Fitting a minibinder to a bacterial GFA family protein

The surface that the binder covers on this bacterial GFA family protein is mostly loops and strands. It includes a proline-rich loop, a nonpolar patch built around tryptophans, and scattered charged side chains. The starting design, a 64-residue minibinder, lays two helices and a trailing tail across it.

Target sequence: MIRGACLCGAVRLRIEGPLPDPWACHCGQCRKQTGHHLASIEVPRACVAFEGLDAIGRYRASERAERGFCQTCGSTLYWRLDGCETIWIAMGLLDDIEGLHLTRHVHLADKGDYYDIPQTLGVGA

Starting binder: GKMSPEDLEDARYEARRAATMFRRFLENNDLAQMSPERLRAVIEMMIRMLERALNGELPPGPDQ

Computed backbone of the complex, before any changes:
Amino acid sequence: MIRGACLCGAVRLRIEGPLPDPWACHCGQCRKQTGHHLASIEVPRACVAFEGLDAIGRYRASERAERGFCQTCGSTLYWRLDGCETIWIAMGLLDDIEGLHLTRHVHLADKGDYYDIPQTLGVGA
Amino acid sequence: GKMSPEDLEDARYEARRAATMFRRFLENNDLAQMSPERLRAVIEMMIRMLERALNGELPPGPDQ
Repeated sequence: MIRGACLCGAVRLRIEGPLPDPWACHCGQCRKQTGHHLASIEVPRACVAFEGLDAIGRYRASERAERGFCQTCGSTLYWRLDGCETIWIAMGLLDDIEGLHLTRHVHLADKGDYYDIPQTLGVGA
Repeated sequence: GKMSPEDLEDARYEARRAATMFRRFLENNDLAQMSPERLRAVIEMMIRMLERALNGELPPGPDQ
């Protein structure tokens, strides 16, 4: 079981399931929502339990997906495609997880020009 | 469609990542303590990851 919370603690979560390596999305929407990129992991929705649901804000930047954030502190929580049985949980919410590495970077066409991507394992095209 | 050598290498890499993730999951979890619904969801995710790797598809992750 892995636990996490937003900055203020109003939203809490638990994950009881497989934990893949995180991906970083560098698209414009993810950059505006987080202030940088969105590093997140895909997990089965059935394996995630949220507490503090009243504090969860939801925003639809597109017609196909929902972005969750904490209405109190602004922490990015999740991205979820409509009708999909998986959910992407923001990596920064989670307590330390040994053995996971940020190895894939996607949507690089919209990447900010103020940083480089490390050339360590698995920098994806 | 035949896969290019590069596509085959990507598929092998993704399959190894999936296997590593699920072996870690088995090591860290008691399956007898999991609900049938959660266990089914975990198995379905494994299948989906392998299918994406074989088809050269990205998961439906954060995007515009």

All structures and binding changes here are computed, not measured in a laboratory. Each step makes one or more swaps in the binder and is compared with the template, meaning the best design up to that point. Residues belong to the binder unless marked as the target's.

1. Would Gln64 to Tyr be a gain or a loss for predicted binding? Neither one, so the template stays. At the tip of the tail, glutamine rests against target Cys27 and Gln29 and hydrogen-bonds to target Asp110. Tyrosine keeps the Cys27 and Asp110 contacts and trades Gln29 for a backbone hydrogen bond to target Arg64. Both side chains can donate a hydrogen bond, which may make the exchange an even one.

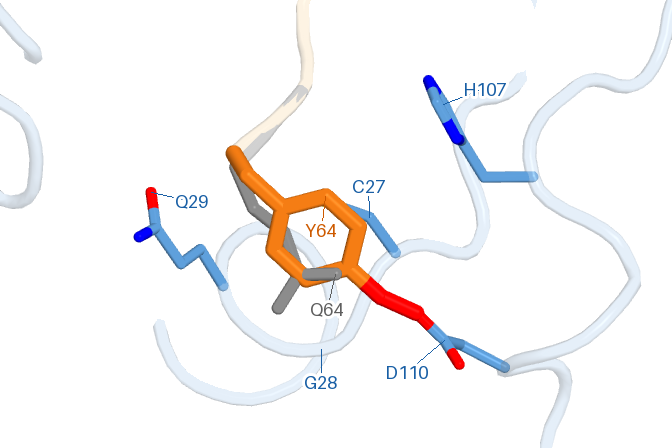
Gln64 to Tyr, with the old side chain in gray, the new one in orange, and target residues including Cys27, Gln29 and Asp110 in blue. The close-ups each come from a single predicted structure, whose polar contacts are dashed; the text counts only contacts that most of the models share.

2. Are Arg38 to Tyr, Pro62 to Ile and Asp63 to Gly together an upgrade? No, a predicted downgrade, and they are dropped. In the second helix, tyrosine gives up the salt bridge to target Glu16 for hydrogen bonds to the target's backbone. In the tail, isoleucine covers the same nonpolar patch as proline, while glycine loses the aspartate's contacts with target Arg67 and His107. The binder also shifts, taking Leu58 and Pro59 off target Trp23, so the blame is hard to place.

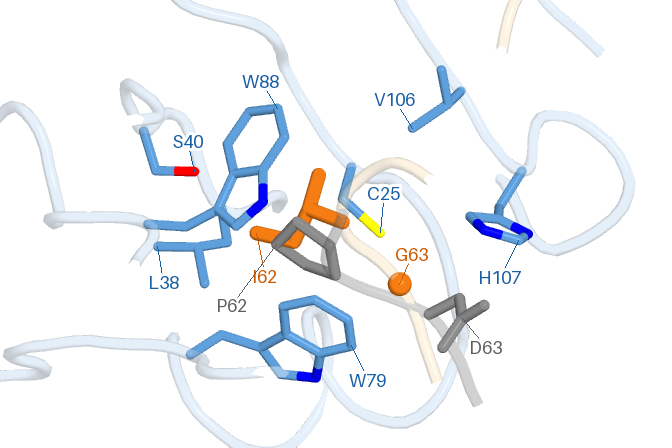
Pro62 to Ile and Asp63 to Gly, shown with target Cys25, Leu38, Trp79, Trp88 and His107.

3. Does Tyr13 to Ala rate as positive, negative or null for predicted affinity? Positive, most likely, and this design becomes the template. The tyrosine, in the first helix, only grazes target Thr103, and alanine makes no lasting contact. Nearby Arg17, however, now leans on target Arg104. Removing a bulky ring that contributes little may let the helix settle closer.

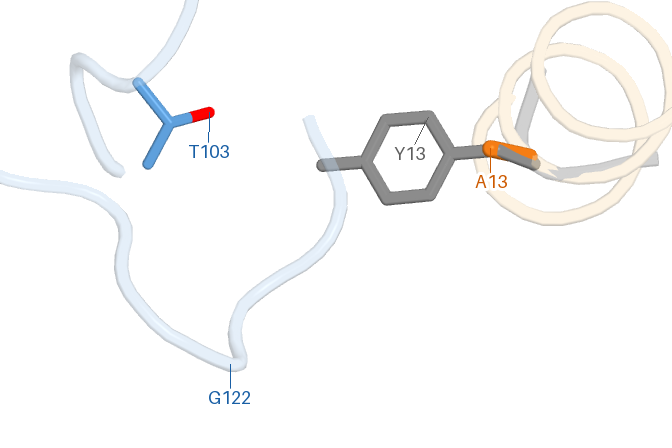
Tyr13 to Ala, shown with target Thr103 and Gly122.

4. Would Asp63 to Gly on its own be a gain or a loss? A loss in predicted binding, and the template is unchanged. Aspartate lies against target His107 and makes a backbone hydrogen bond to target Arg67. Glycine bonds to target Arg64 instead, and neighboring Pro62 comes off target Leu38. Glycine's flexibility may loosen the tail in this particular design.

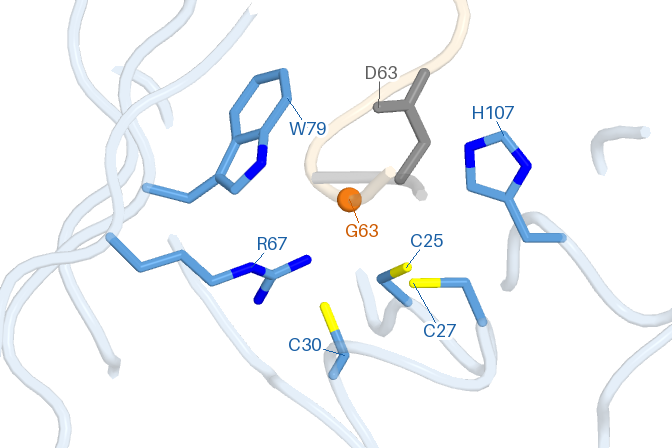
Asp63 to Gly, shown with target Cys27, Arg67, Trp79 and His107.

5. Is Asn28 to Tyr an upgrade? No, more of a sidegrade in the prediction, so it is set aside. Position 28 sits in the loop between the helices, where neither asparagine nor tyrosine holds a contact with the target. A larger side chain seems to offer little while it touches nothing across the interface.

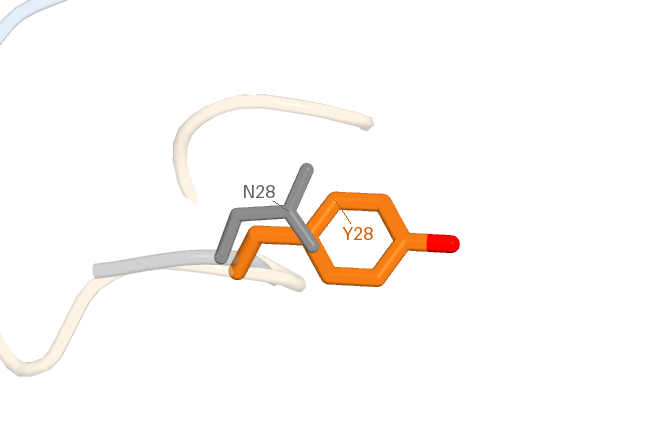
Asn28 to Tyr, with no target residue near enough to draw.

6. How do Asn28 to Tyr, Val42 to Thr and Asp63 to Gly rate together? Positive for predicted affinity, most likely, and all three enter the template. Tyr28 now reaches target Ile2, Leu19 and Ile97 and hydrogen-bonds to the backbone of target Met1 and Glu98, while Arg24 gains a salt bridge to target Asp21. Thr42, in the second helix, touches target Pro18 as valine does, and Gly63 only brushes the surface. Neither Tyr28 nor Gly63 helps alone, so the benefit may come from threonine or from the combination.

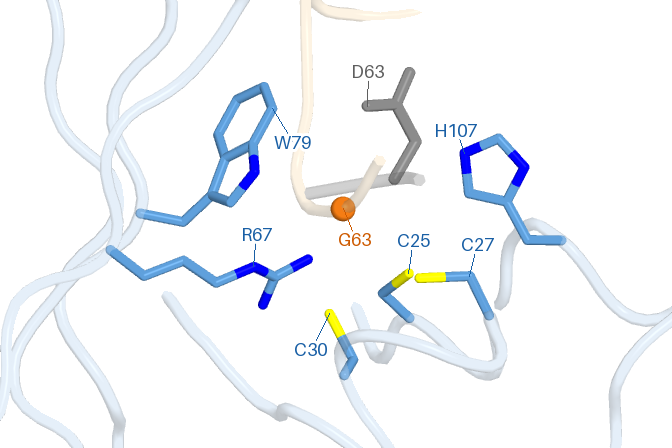
Asp63 to Gly, shown with target Cys25, Cys27, Cys30, Arg67, Trp79 and His107.

7. Would Asp10 to Asn, Arg17 to Gln and Glu44 to Arg be a gain or a loss? A predicted gain, and they are carried forward. In the first helix, Arg17 crowds the like charge of target Arg104, whereas glutamine lies against target Pro20 and Asp21 and hydrogen-bonds to the latter's backbone. In the second, Glu44 sits near target Glu85, and arginine turns that repulsion into a salt bridge. Asn10 only skims target Arg104. Relief of the charge clashes is a plausible cause, though no swap is tested separately.

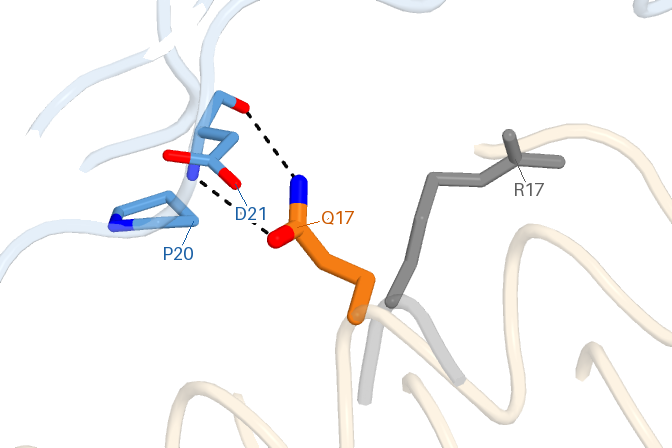
Arg17 to Gln, shown with target Pro20 and Asp21, with the old binder laid onto the new pose.

8. Is the set of Met21 to Leu, Leu39 to Lys and Met45 to Leu an upgrade? No, a predicted sidegrade, and the template stands. Leu21, in the first helix, covers target Pro18, Leu19 and Pro20 just as methionine does. In the second helix, Leu45 keeps target Glu42 and Pro44 but loses Val43 and Thr86, and position 39 stays off the target. Similar nonpolar side chains appear to serve about equally at 21 and 45.

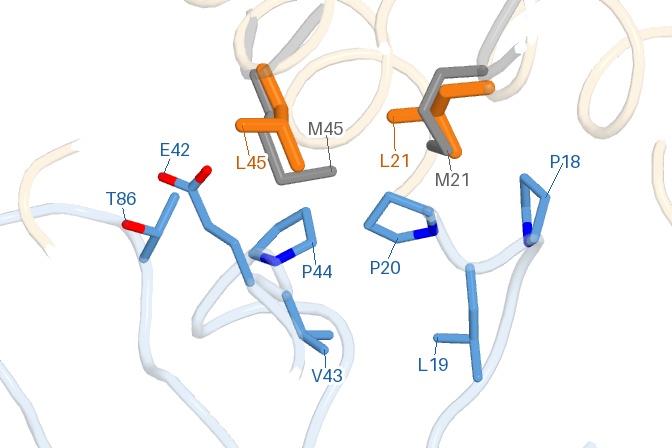
Met45 to Leu and Met21 to Leu, shown with target Pro18, Leu19, Pro20, Glu42 and Pro44.

9. Are Glu14 to Arg, Phe25 to Asn and Arg52 to Ala positive, negative or null for predicted affinity? Strongly negative, most likely, and none is kept. Glu14 in the first helix loses its salt bridge to target Arg104, and Arg52 in the second loses its own to target Glu42. Asn25 still touches target Pro18, but sets a polar amide against that nonpolar ring, and Tyr28 leaves target Gly17. Any of these changes could contribute.

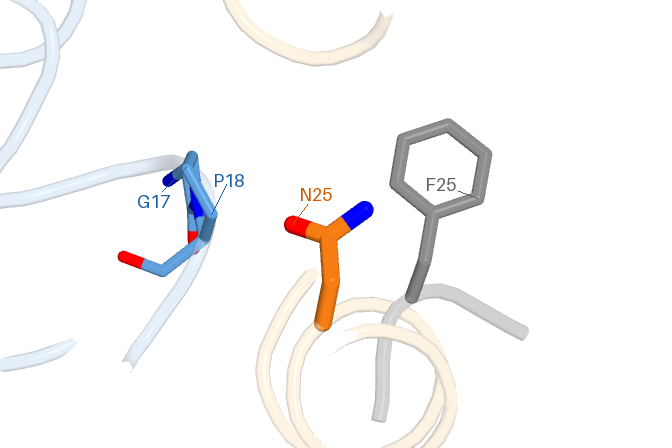
Phe25 to Asn, shown with target Gly17 and Pro18, with the old binder laid onto the new pose.

10. Would Tyr28 to Phe, Arg48 to Leu and Pro60 to Ile be a gain or a loss? A large predicted loss, so the template holds. In this template Tyr28 lies on target Gly17 and Pro18 and hydrogen-bonds to the Gly17 backbone, while phenylalanine, lacking the hydroxyl, keeps no contact. Leucine at 48, in the second helix, cannot retain the salt bridge to target Glu85. In the tail, Ile60 preserves the backbone bond to target Trp88 but moves from target Cys84 to Leu81. The missing polar contacts are plausible culprits.

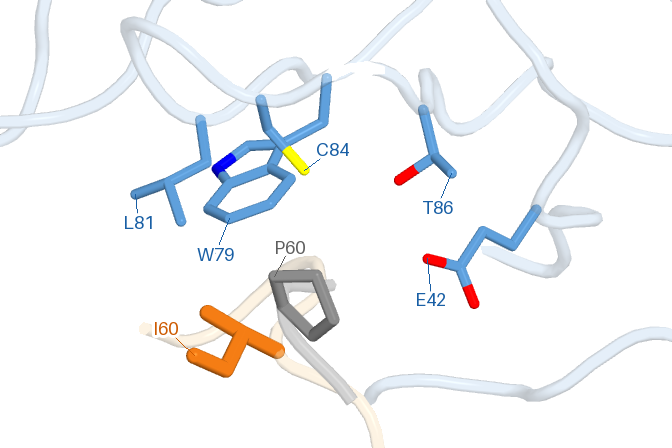
Pro60 to Ile, shown with target Trp79, Leu81, Cys84 and Thr86.

11. Do Tyr28 to Met, Arg38 to Leu and Arg48 to Ala make an upgrade? No, a steep predicted downgrade, and they are discarded. Met28 and Ala48 both lose touch with the target. Leu38 still meets target Glu16 and Cys47, but lacks arginine's salt bridge to Glu16 and its hydrogen bond to the backbone of target Ala46. Nonpolar side chains seem poor substitutes along this acid-bearing stretch.

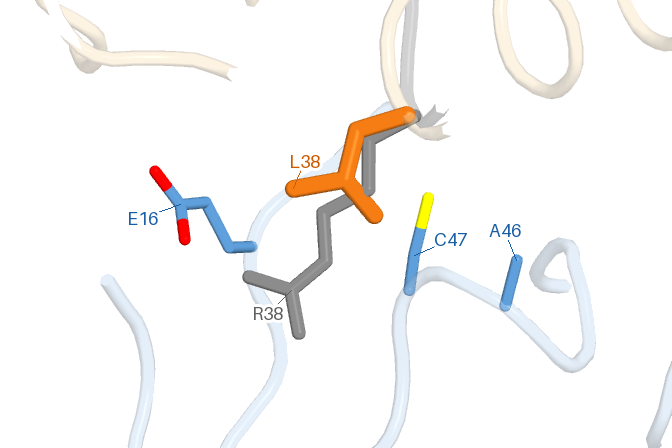
Arg38 to Leu, shown with target Glu16, Ala46 and Cys47.

12. Where do Asn10 to Tyr, Gln17 to Ile and Pro59 to Tyr fall for predicted affinity? Far on the negative side, most likely, leaving the template as it is. Tyr10 finds no partner, and Ile17 gives up glutamine's hold on target Pro20 and Asp21. In the tail, Tyr59 keeps proline's contacts with target Trp23 and Trp88 and adds a hydrogen bond to target Glu42. That addition may be outweighed by the losses at 17 and at Tyr28, which leaves target Gly17.

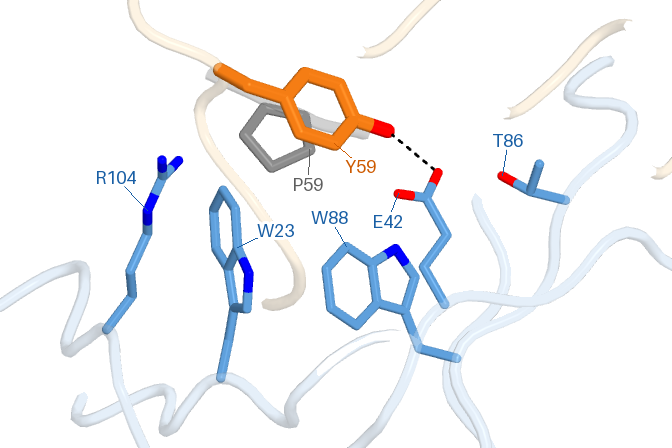
Pro59 to Tyr, shown with target Trp23, Glu42 and Trp88.

13. Would Arg16 to Glu be a gain or a loss? A predicted loss, and arginine stays. Neither residue at this first-helix position holds a target contact, so direct contacts do not explain the result. Elsewhere, Gln17 and Tyr28 lose their hydrogen bonds to the target's backbone and Ala13 leaves target Arg104, hinting that the charge reversal alters how the helix sits.

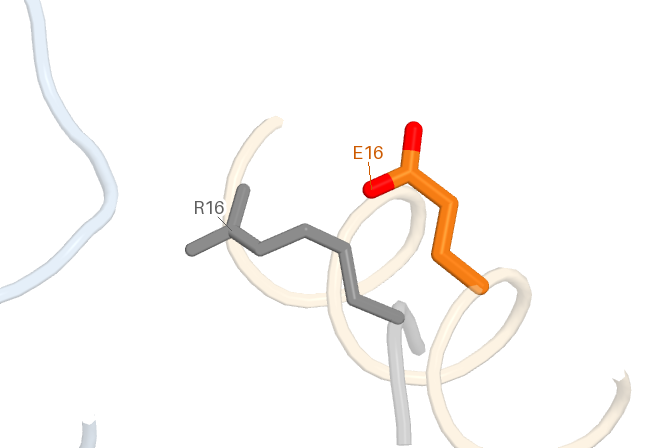
Arg16 to Glu, with no target residue within drawing range.

14. Is the combination of Asp30 to Ala, Ala41 to Leu and Gly63 to Ser an upgrade? No, a sidegrade as modelled, and it is not adopted. Ala30, in the connecting loop, drops a faint contact with target Met1, and Leu41, in the second helix, only grazes target Pro44 where alanine sits against it. Ser63 gains hydrogen bonds to target Arg64 and Arg67, while Arg48 loses its salt bridge to target Glu85. The gains and losses may cancel.

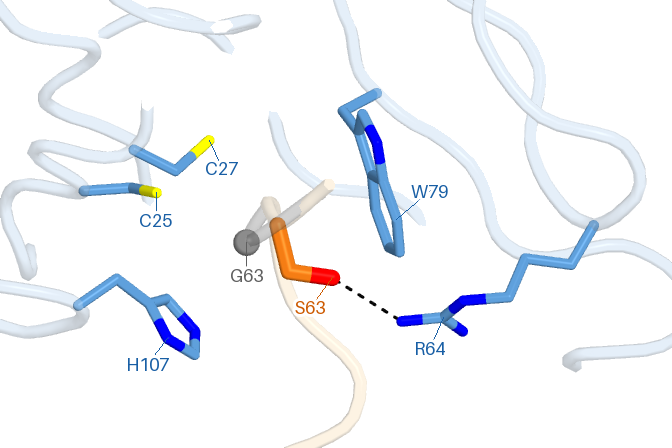
Gly63 to Ser, shown with target Cys25, Cys27, Arg64 and His107.

15. Is Phe25 to Leu positive, negative or null for predicted affinity? Null, most likely, so phenylalanine remains. Both side chains reach from the first helix to target Pro18. Nonpolar cover for that proline apparently does not require an aromatic ring.

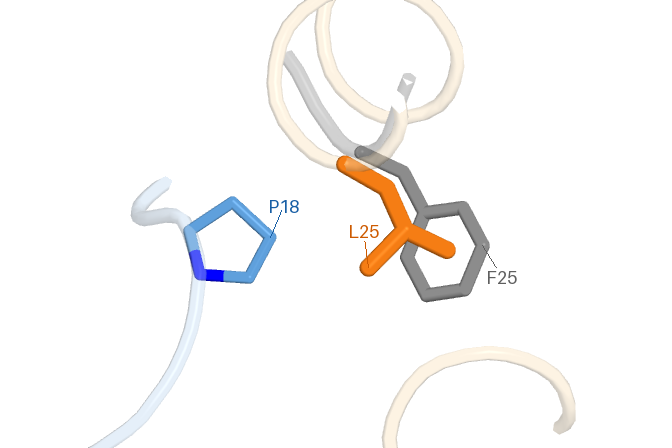
Phe25 to Leu, shown with target Pro18.

16. Would Tyr28 to Ser, Arg38 to Phe and Gly61 to Leu be a gain or a loss? A heavy predicted loss, and the template is retained. Serine does not reach target Gly17 or Pro18. Phe38 lies on target Glu16, Ala46 and Cys47 without arginine's polar bonds, and Glu14 loses its bridge to target Arg104. Leu61 gives the tail new contact with target Trp23, Trp88 and Val106, but any benefit appears to be swamped.

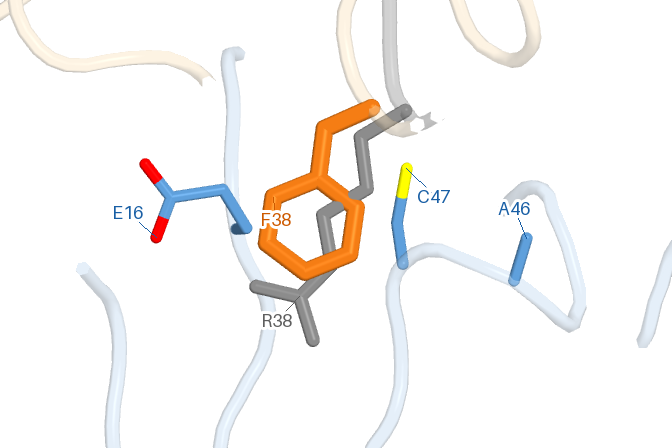
Arg38 to Phe, shown with target Glu16, Ala46 and Cys47.

17. Are Glu14 to Ala, Arg38 to Pro and Pro62 to Glu an upgrade? No, a severe predicted downgrade, and all are dropped. The salt bridges to target Arg104 and Glu16 disappear, and proline may also strain the second helix. Pro62 nestles among target Trp23, Cys25, Leu38, Trp79 and Trp88, whereas glutamate keeps only Trp79 of these and turns toward target Gln29 and Ser62. A charged group probably fits that nonpolar patch poorly.

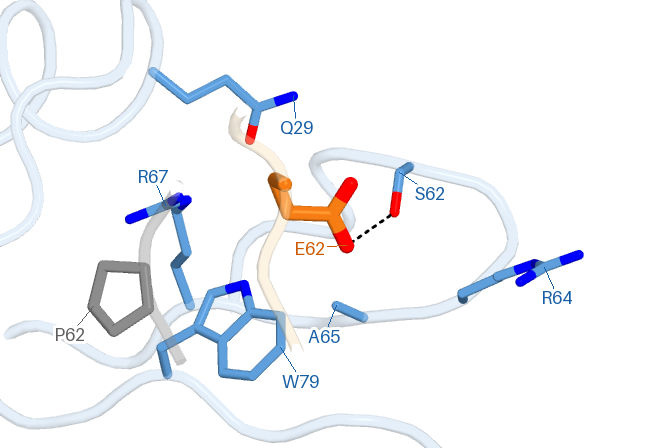
Pro62 to Glu, shown with target Gln29, Ser62 and Trp79, with the old binder laid onto the new pose.

18. How do Ala41 to Ile, Arg48 to Tyr and Leu58 to Gln rate for predicted affinity? Sharply negative, most likely, and they are not kept. Ile41 holds target Pro44 and adds target Cys47, but Tyr48 exchanges the salt bridge to target Glu85 for contact with target Thr86. At the start of the tail, polar Gln58 loses leucine's contact with target Trp23. The losses at 48 and 58 may outweigh the extra packing at 41.

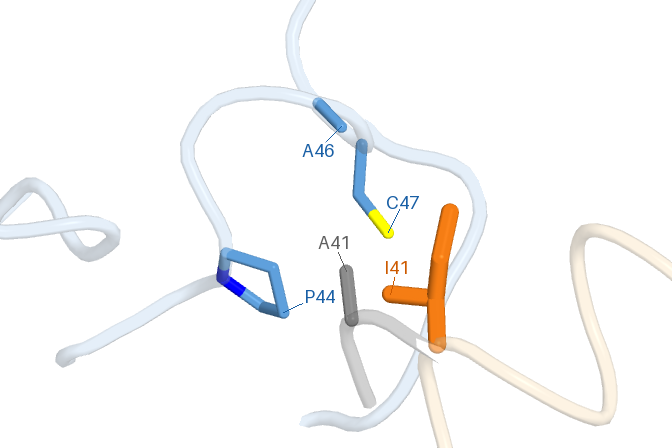
Ala41 to Ile, shown with target Pro44, Ala46 and Cys47.

The best design overall is the template from step 7, which carries Asp10 to Asn, Tyr13 to Ala, Arg17 to Gln, Asn28 to Tyr, Val42 to Thr, Glu44 to Arg and Asp63 to Gly. It is predicted to bind far better than the start, with a confidently modelled interface.

Final binder: GKMSPEDLENARAEARQAATMFRRFLEYNDLAQMSPERLRATIRMMIRMLERALNGELPPGPGQ

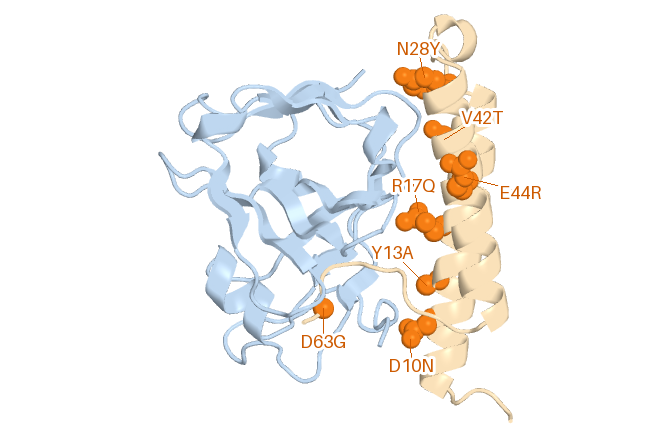
The whole final complex, with the target in pale blue, the binder in pale orange, and side chains that differ from the start as orange spheres.

What does this target want from a binder? The predictions favor matched charges along the helices: Glu14 for target Arg104, Arg24 for target Asp21, Arg38 for target Glu16, Arg44 and Arg48 for target Glu85, and Arg52 for target Glu42. They also favor Gln17 and Tyr28, which hydrogen-bond to the backbone of the target's proline-rich loop, and a small residue at 13.

Nonpolar side chains suit positions 21, 25 and 45, which cover the target around Pro18, Pro20 and Pro44, and leucine is tolerated at each. Thr42 also rests on target Pro18. In the tail, Leu58, Pro59, Pro60 and Pro62 carry the contact with the target's tryptophan patch, while the preference at 63 depends on the rest of the design.

The predictions disfavor like charges facing target Arg104 or Glu85, polar replacements at 58 and 62, glutamate at 16, and replacing Tyr28, Arg38 or Arg48. Apart from position 16, these warnings rest on swaps made in groups, so the share due to any one position is an inference.